The binder covers a largely β-stranded surface of bacterial RNA 2',3'-cyclic phosphodiesterase, where arginines lie among aromatic side chains and a neighbouring loop carries several glutamates.

Target sequence: MNAIRAFIAIDLPEDLRHKLGEIMDSLKKKTPRAVRWVPPQNIHLTLKFLGNVSPNNLNTLTQMLRQEALRHSPMQFSVGSLGAFPSKQRPRVIWVGVHAPPALMDLQRCVDQETAVLGYPVEEREYSPHLTLGRVSQNVTALELRQIADALFDTHVGDLGVVRVTEIRLYRSDLQPGGSVYTPLFTAPLKR

Starting 64-residue minibinder: MIKMLDDKGIITSRPALMYYARELLKTAESAEEYIKDLEDIIKISNEENKEILKEKIKKVKEEM

Computed backbone of the complex, before any changes:
């Protein structure tokens, strides 16, 4: 069996995906064709990137996710601000920020720790939640990079609202000619 | 959000380095693209972080 590329994430509601799509459309008008934009339906909040997962391990992984999710009550996070890694002056990854309450940080930490028991090592750094919108091409010119940075500084993104978290999902990621396709493998509801 | 670059535009923090490398891994469409990503980060890294990235590149190449 071939390994699958997998991650654990929280889905965004349709109204937020629509607002993010509008922001990306505005940015597209102001930027050169040097950005690989995430389709709005693919935007999500990653809790843990697993990398390559053997299909033989999926049952154990999903049982752990079900049990772990039931240990956490629903919570909320807020979304707002526009940024980039490593900086808006040198943008390589363009994102919208997330303000995570302690309960969301706890959920992520527990998922990270339980998946480590299954062989997916803990992250060395504290979780910094964000919603990736796009990635700047490696072939970007200095002029194009300046144009992208200018667009980021000229685009105001305030508070986009609150997301209620009631479940976490395991996804597989497959690269296709039109971009990445995410297929849900399992949905783990939080505690009622 | 963590500050990744110092006043000279250099990544001096290992947590910032590992975070940025992971974000590029998540969005890379091939091993070749990811290797070039890591090479680009080396150009803005201090000497300790350059060695970490060189080892990571070696491991990625061994898996190709």

All structures and outcomes are computed, and none has been checked by experiment. Each variant derives from the best design so far, called the parent. Substituted residues belong to the binder, and the partners they touch to the target.

The first variant combines M4->I, K26->E and E29->L. M4 rests on target F85 and P86, K26 on T46 and F49, and E29 touches L175 and pairs with R36. These substitutions are predicted to enhance affinity, and all are carried forward. I4 keeps its partners, L29 lies against R36, and the E26 backbone gains a hydrogen bond to R5. Replacing a lysine near that arginine may relieve repulsion, though no substitution is isolated.

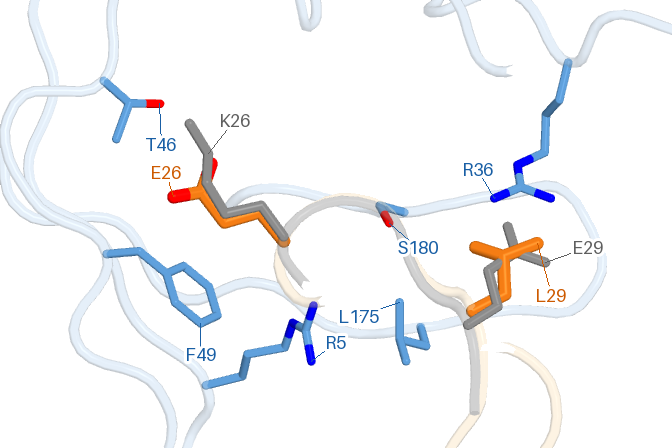
E29->L and K26->E near target R5, R36, F49 and L175, with old side chains gray, new ones orange and target residues blue. The close-ups each come from a single predicted structure, whose polar contacts are dashed; some don't hold up in repeat predictions, and the text doesn't count them.

Next come P15->E, Y19->F and K36->A. In helix 1, P15 touches target E124 and R125, while Y19 contacts F85 and H130 and hydrogen-bonds to the S128 backbone; K36, in helix 2, touches Q138. Affinity probably rises, and this variant becomes the parent. F19 gives up the hydrogen bond but adds R125, while E15 retains R125 and A36 retains Q138. Ring packing may matter more here than the hydroxyl.

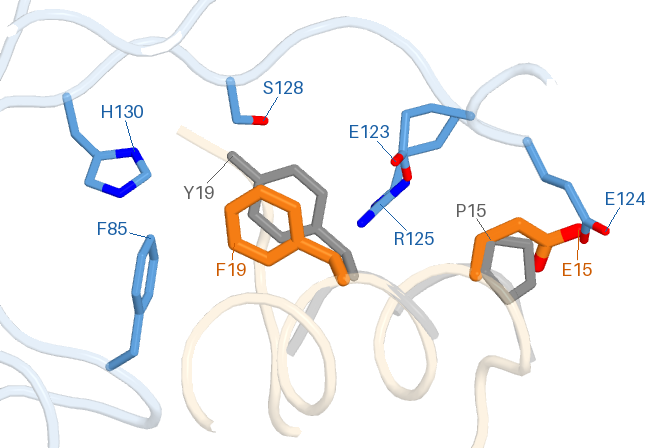
Y19->F and P15->E near target F85, E124, R125, S128 and H130.

L25->S and E33->L replace a leucine touching target F49 and R5 and a glutamate bridging R36 and R135. This variant should bind far less tightly than the parent. The binder shifts, bringing L33 against F7, F49 and Y182, plausibly because a hydrophobic anchor and a charged one disappear together.

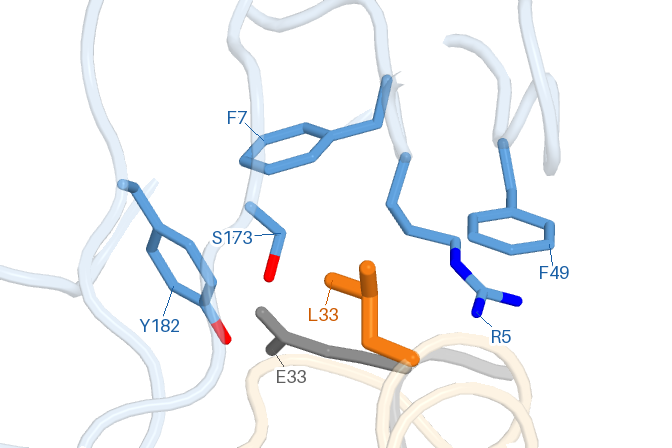
E33->L near target F7, F49 and Y182, with the old binder overlaid on the new pose.

I4->L and L5->F alter loop residues on the target's F85–P86 patch, while R14->H replaces the salt-bridge partner of E124. Together they seem to hurt predicted binding severely. No reliable placement emerges, so contacts cannot identify the cause.

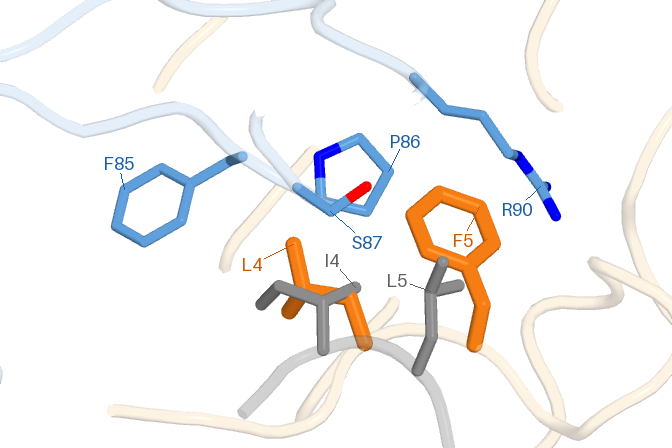
L5->F and I4->L near target F85, P86, S87 and R90.

E15->N, F19->Y and L25->S change residues lying against target R125, the F85–H130 patch and F49, respectively. The combination is predicted to reduce affinity sharply. N15 hydrogen-bonds to the E126 backbone and Y19 to S128 and H130, but S25 leaves F49. The new polar bonds apparently cannot offset lost hydrophobic packing.

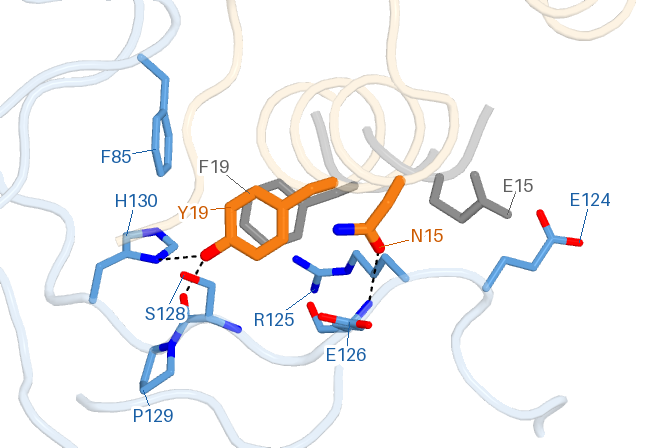
F19->Y and E15->N near target F85, R125, E126, S128 and H130.

Another variant carries I4->M, L29->I and D40->E. I4 touches target F85 and P86, L29 touches R36 and G179, and D40 pairs with R92. Affinity probably sinks far below the parent's. M4 keeps its partners, but I29 moves to L175, E40 scarcely reaches R92, and binder E33 loses its bridge to R135. Even conservative changes may upset salt-bridge geometry.

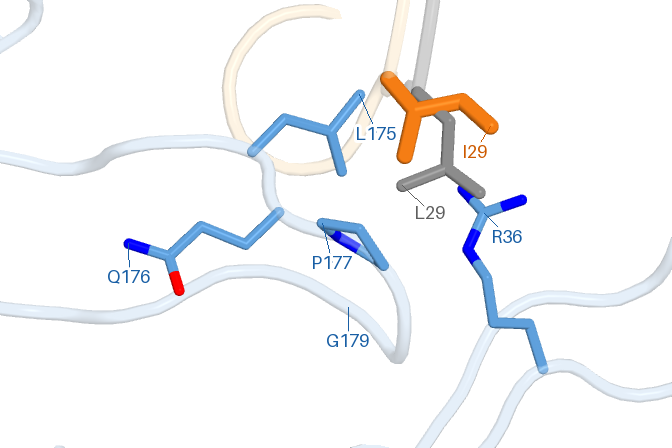
L29->I near target R36, L175 and G179.

F19->Y and E33->Y place tyrosines at the ring beside target F85 and H130 and at the acid bridging R36 and R135. This variant should bind much less tightly than the parent, and its position is unresolved. Losing the charge is a plausible cause, since the starting design accommodates Y19.

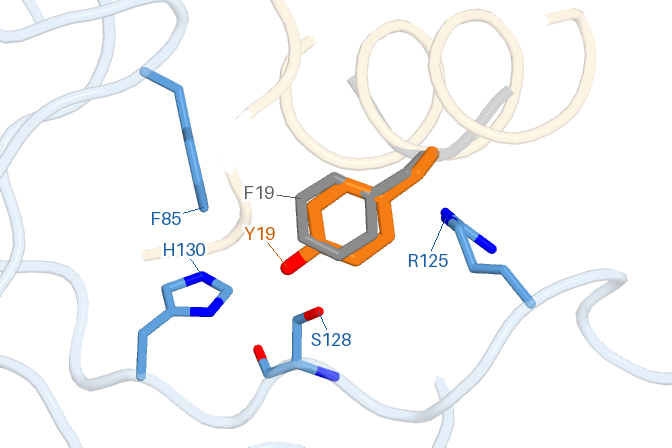
F19->Y, overlaid on the earlier design's pose, near target F85, R125, S128 and H130.

M18->H changes a residue that grazes target R125, and D37->E lengthens an acid bonded to R135 and Q138. The pair seems to hurt predicted binding. H18 nevertheless hydrogen-bonds to E124, and E37 bridges R92 and R135. Binder M1 loses contact with H130, but the contacts offer no clear explanation.

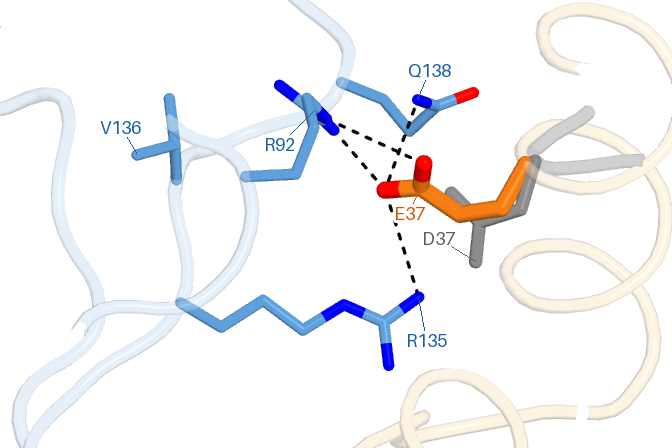
D37->E near target R92, R135 and Q138.

I4->E and F19->L both replace residues resting on target F85. Compared with the parent, they are predicted to reduce affinity greatly. No dependable complex is obtained; a charge on a nonpolar patch and the loss of a flat ring could each contribute.

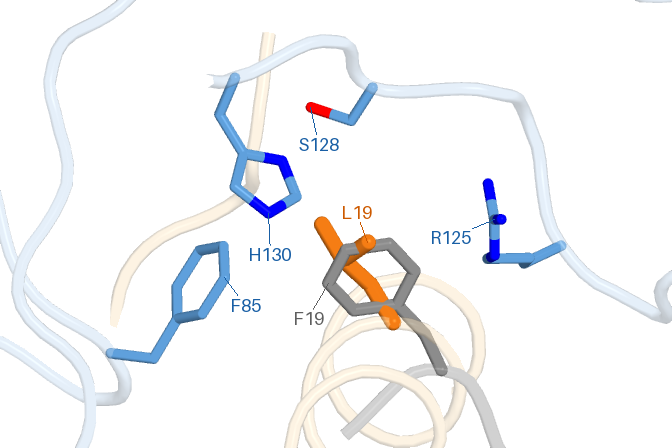
F19->L near target F85, R125, S128 and H130.

E23->V replaces a helix 1 acid that touches target F85 and hydrogen-bonds to H130, while K56->M alters a helix 3 residue with no lasting target contact. Affinity probably rises above the parent's, and both are carried forward. V23 sits against F85 and V93, whereas M56 still has no steady partner. Valine likely suits these nonpolar neighbours better than a carboxylate, which is costly to strip of water, although an indirect contribution from M56 remains possible.

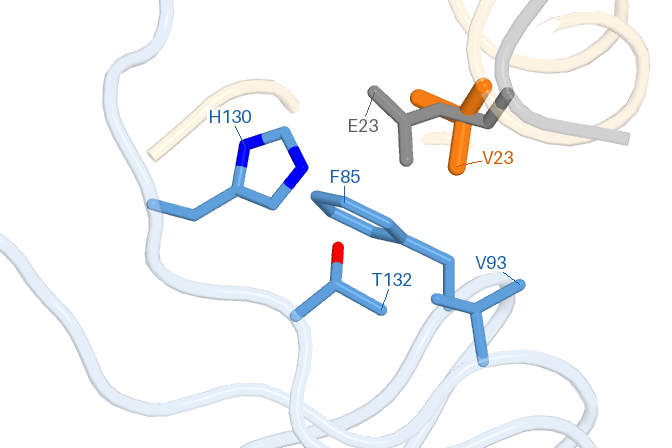
E23->V near target F85, V93, H130 and T132.

G9->D, R14->H and L25->V follow. The G9 backbone bonds to target R90, R14 pairs with E124, and L25 contacts F49 and R5. This variant should bind less tightly than the parent. D9 trades the backbone bond for a salt bridge, H14 only hydrogen-bonds to E124, and V25 keeps both partners. The new bridge may not repay weaker attraction to E124 and a smaller side chain on F49.

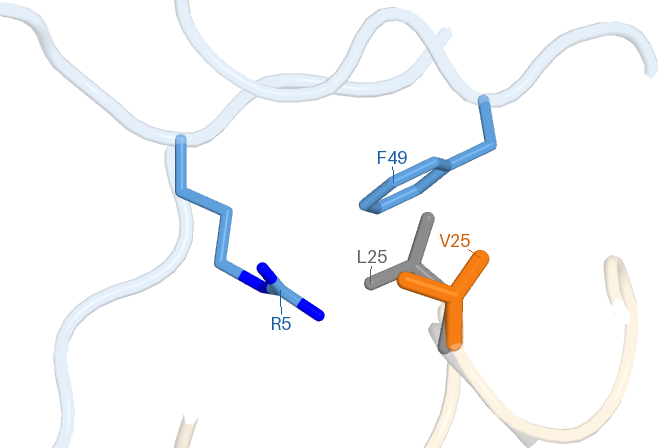
L25->V near target R5 and F49.

L5->W enlarges a residue on target P86, and E26->L removes the acid beside R5 and F49. They seem to hurt predicted binding badly. The binder repositions, with W5 reaching R92, L26 moving to Y182, and binder G9 losing its bond to R90. Added bulk or lost charge could drive the movement.

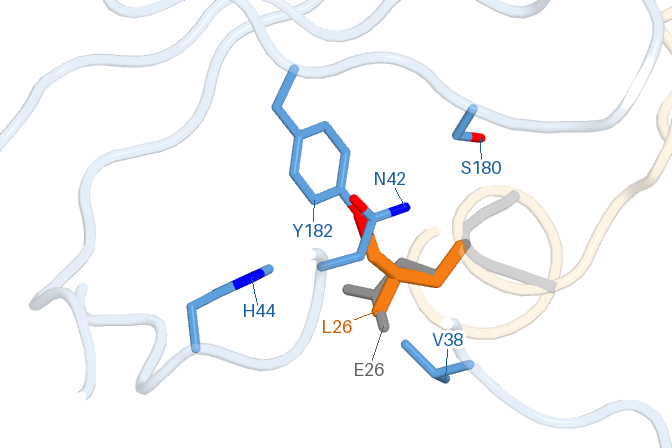
E26->L near target H44, S180 and Y182, with the old binder overlaid on the new pose.

M1->D and E26->D alter a methionine on target F85 and W95 and the glutamate whose backbone bonds to R5. They are predicted to reduce affinity substantially. D1 makes no stable contact, and D26 keeps F49 but loses R5. A short acid probably serves the aromatic patch poorly, and the missing backbone bond may add to the cost.

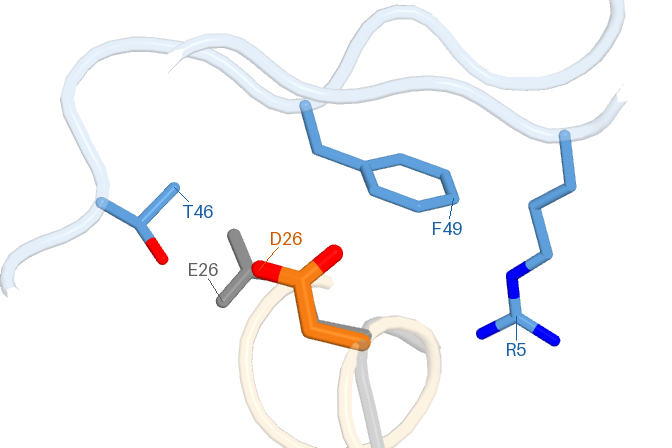
E26->D near target R5, T46 and F49.

M1->V, G9->I and E26->Q change residues contacting target W95, R90 and R5, respectively. Affinity probably falls far below the parent's. The binder cannot be placed with confidence, so lost glycine flexibility, shorter reach and lost charge remain conjectures.

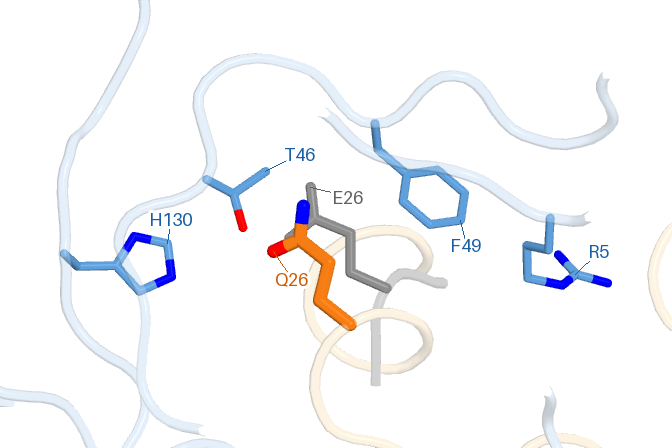
E26->Q near target R5, T46, F49 and H130.

L24->V and E33->D shorten a residue whose backbone bonds to target R135 and the acid bridging R36 and R135. This variant should bind less tightly than the parent. Both new residues merely graze R135. Aspartate may be too short for the salt bridges, and β-branched valine may disturb the helix.

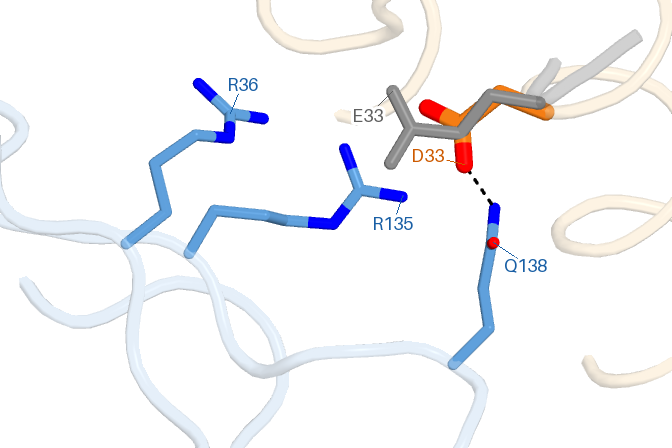
E33->D near target R36, R135 and Q138.

R14->K, F19->T and L25->V affect contacts with target E124, the F85–H130 patch and F49, respectively. The set seems to weaken predicted binding. K14 and V25 preserve their interactions, whereas T19 only brushes R125, E126 and S128, and binder E15 lies near the like-charged target E126. The missing ring is the likeliest cause.

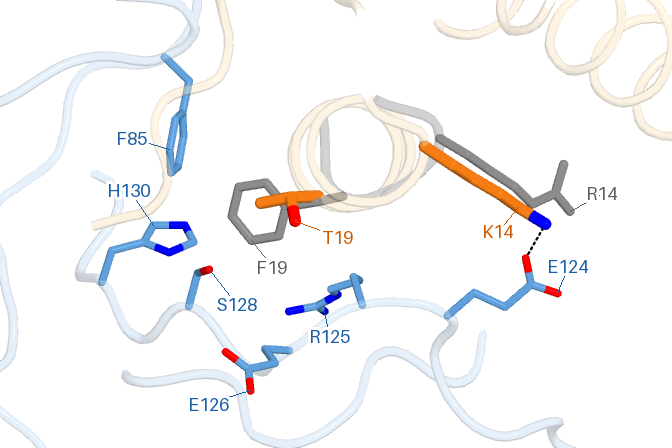
F19->T and R14->K near target F85, E124, R125, E126 and H130.

I2->Q, L24->I and E33->Q replace residues contacting target S128, R135 and the R36–R135 pair, respectively. They are predicted to reduce affinity greatly. The binder shifts: I24 rests on R135, Q2 and Q33 make only glancing contacts, and the N-terminal loop loses its hold on P86 and R90. Neutralizing binder E33 may help loosen the arrangement.

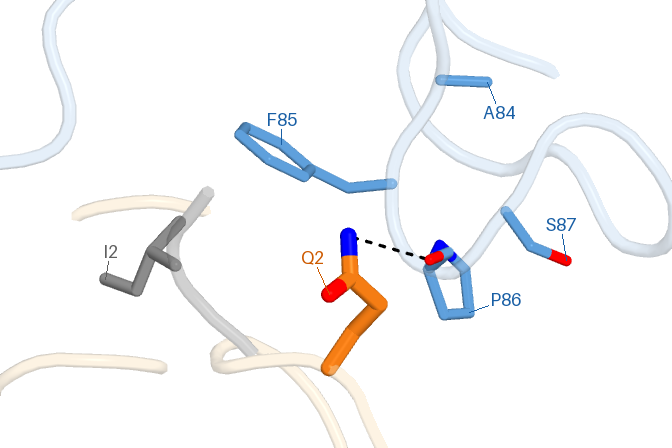
I2->Q near target F85 and P86, with the old binder overlaid on the new pose.

The best design overall carries M4->I, P15->E, Y19->F, E23->V, K26->E, E29->L, K36->A and K56->M. Its interface is confidently modelled, and it is predicted to bind far better than the starting design.

Final sequence: MIKILDDKGIITSREALMFYARVLLETALSAEEYIADLEDIIKISNEENKEILKEMIKKVKEEM

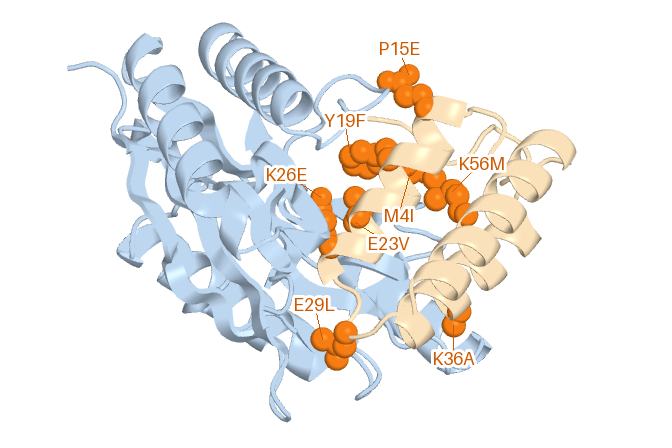
The final complex, with the target pale blue, the binder pale orange and side chains that differ from the start as orange spheres.

The predictions favor a nonpolar cluster around target F85, P86, V93 and W95, supplied by binder M1, I4, L5 and V23 and the rings of F19 and Y20. At the end of helix 1, they favor binder L25 and E26, which cover target F49 while their backbones bond to R5, followed by L29 against R36.

Around this cluster, the predictions favor complementary charges of suitable reach: binder E33 between target R36 and R135, D37 beside R135, D40 beside R92, and a cation at binder position 14 facing target E124. Because substitutions always come in groups, these individual preferences are inferences. They argue against shortening or neutralizing binder E33, removing the ring at position 19, replacing G9, enlarging L5, or putting polar side chains at positions 1, 4 and 25. Extra hydrogen bonds or salt bridges do not by themselves ensure better predicted binding.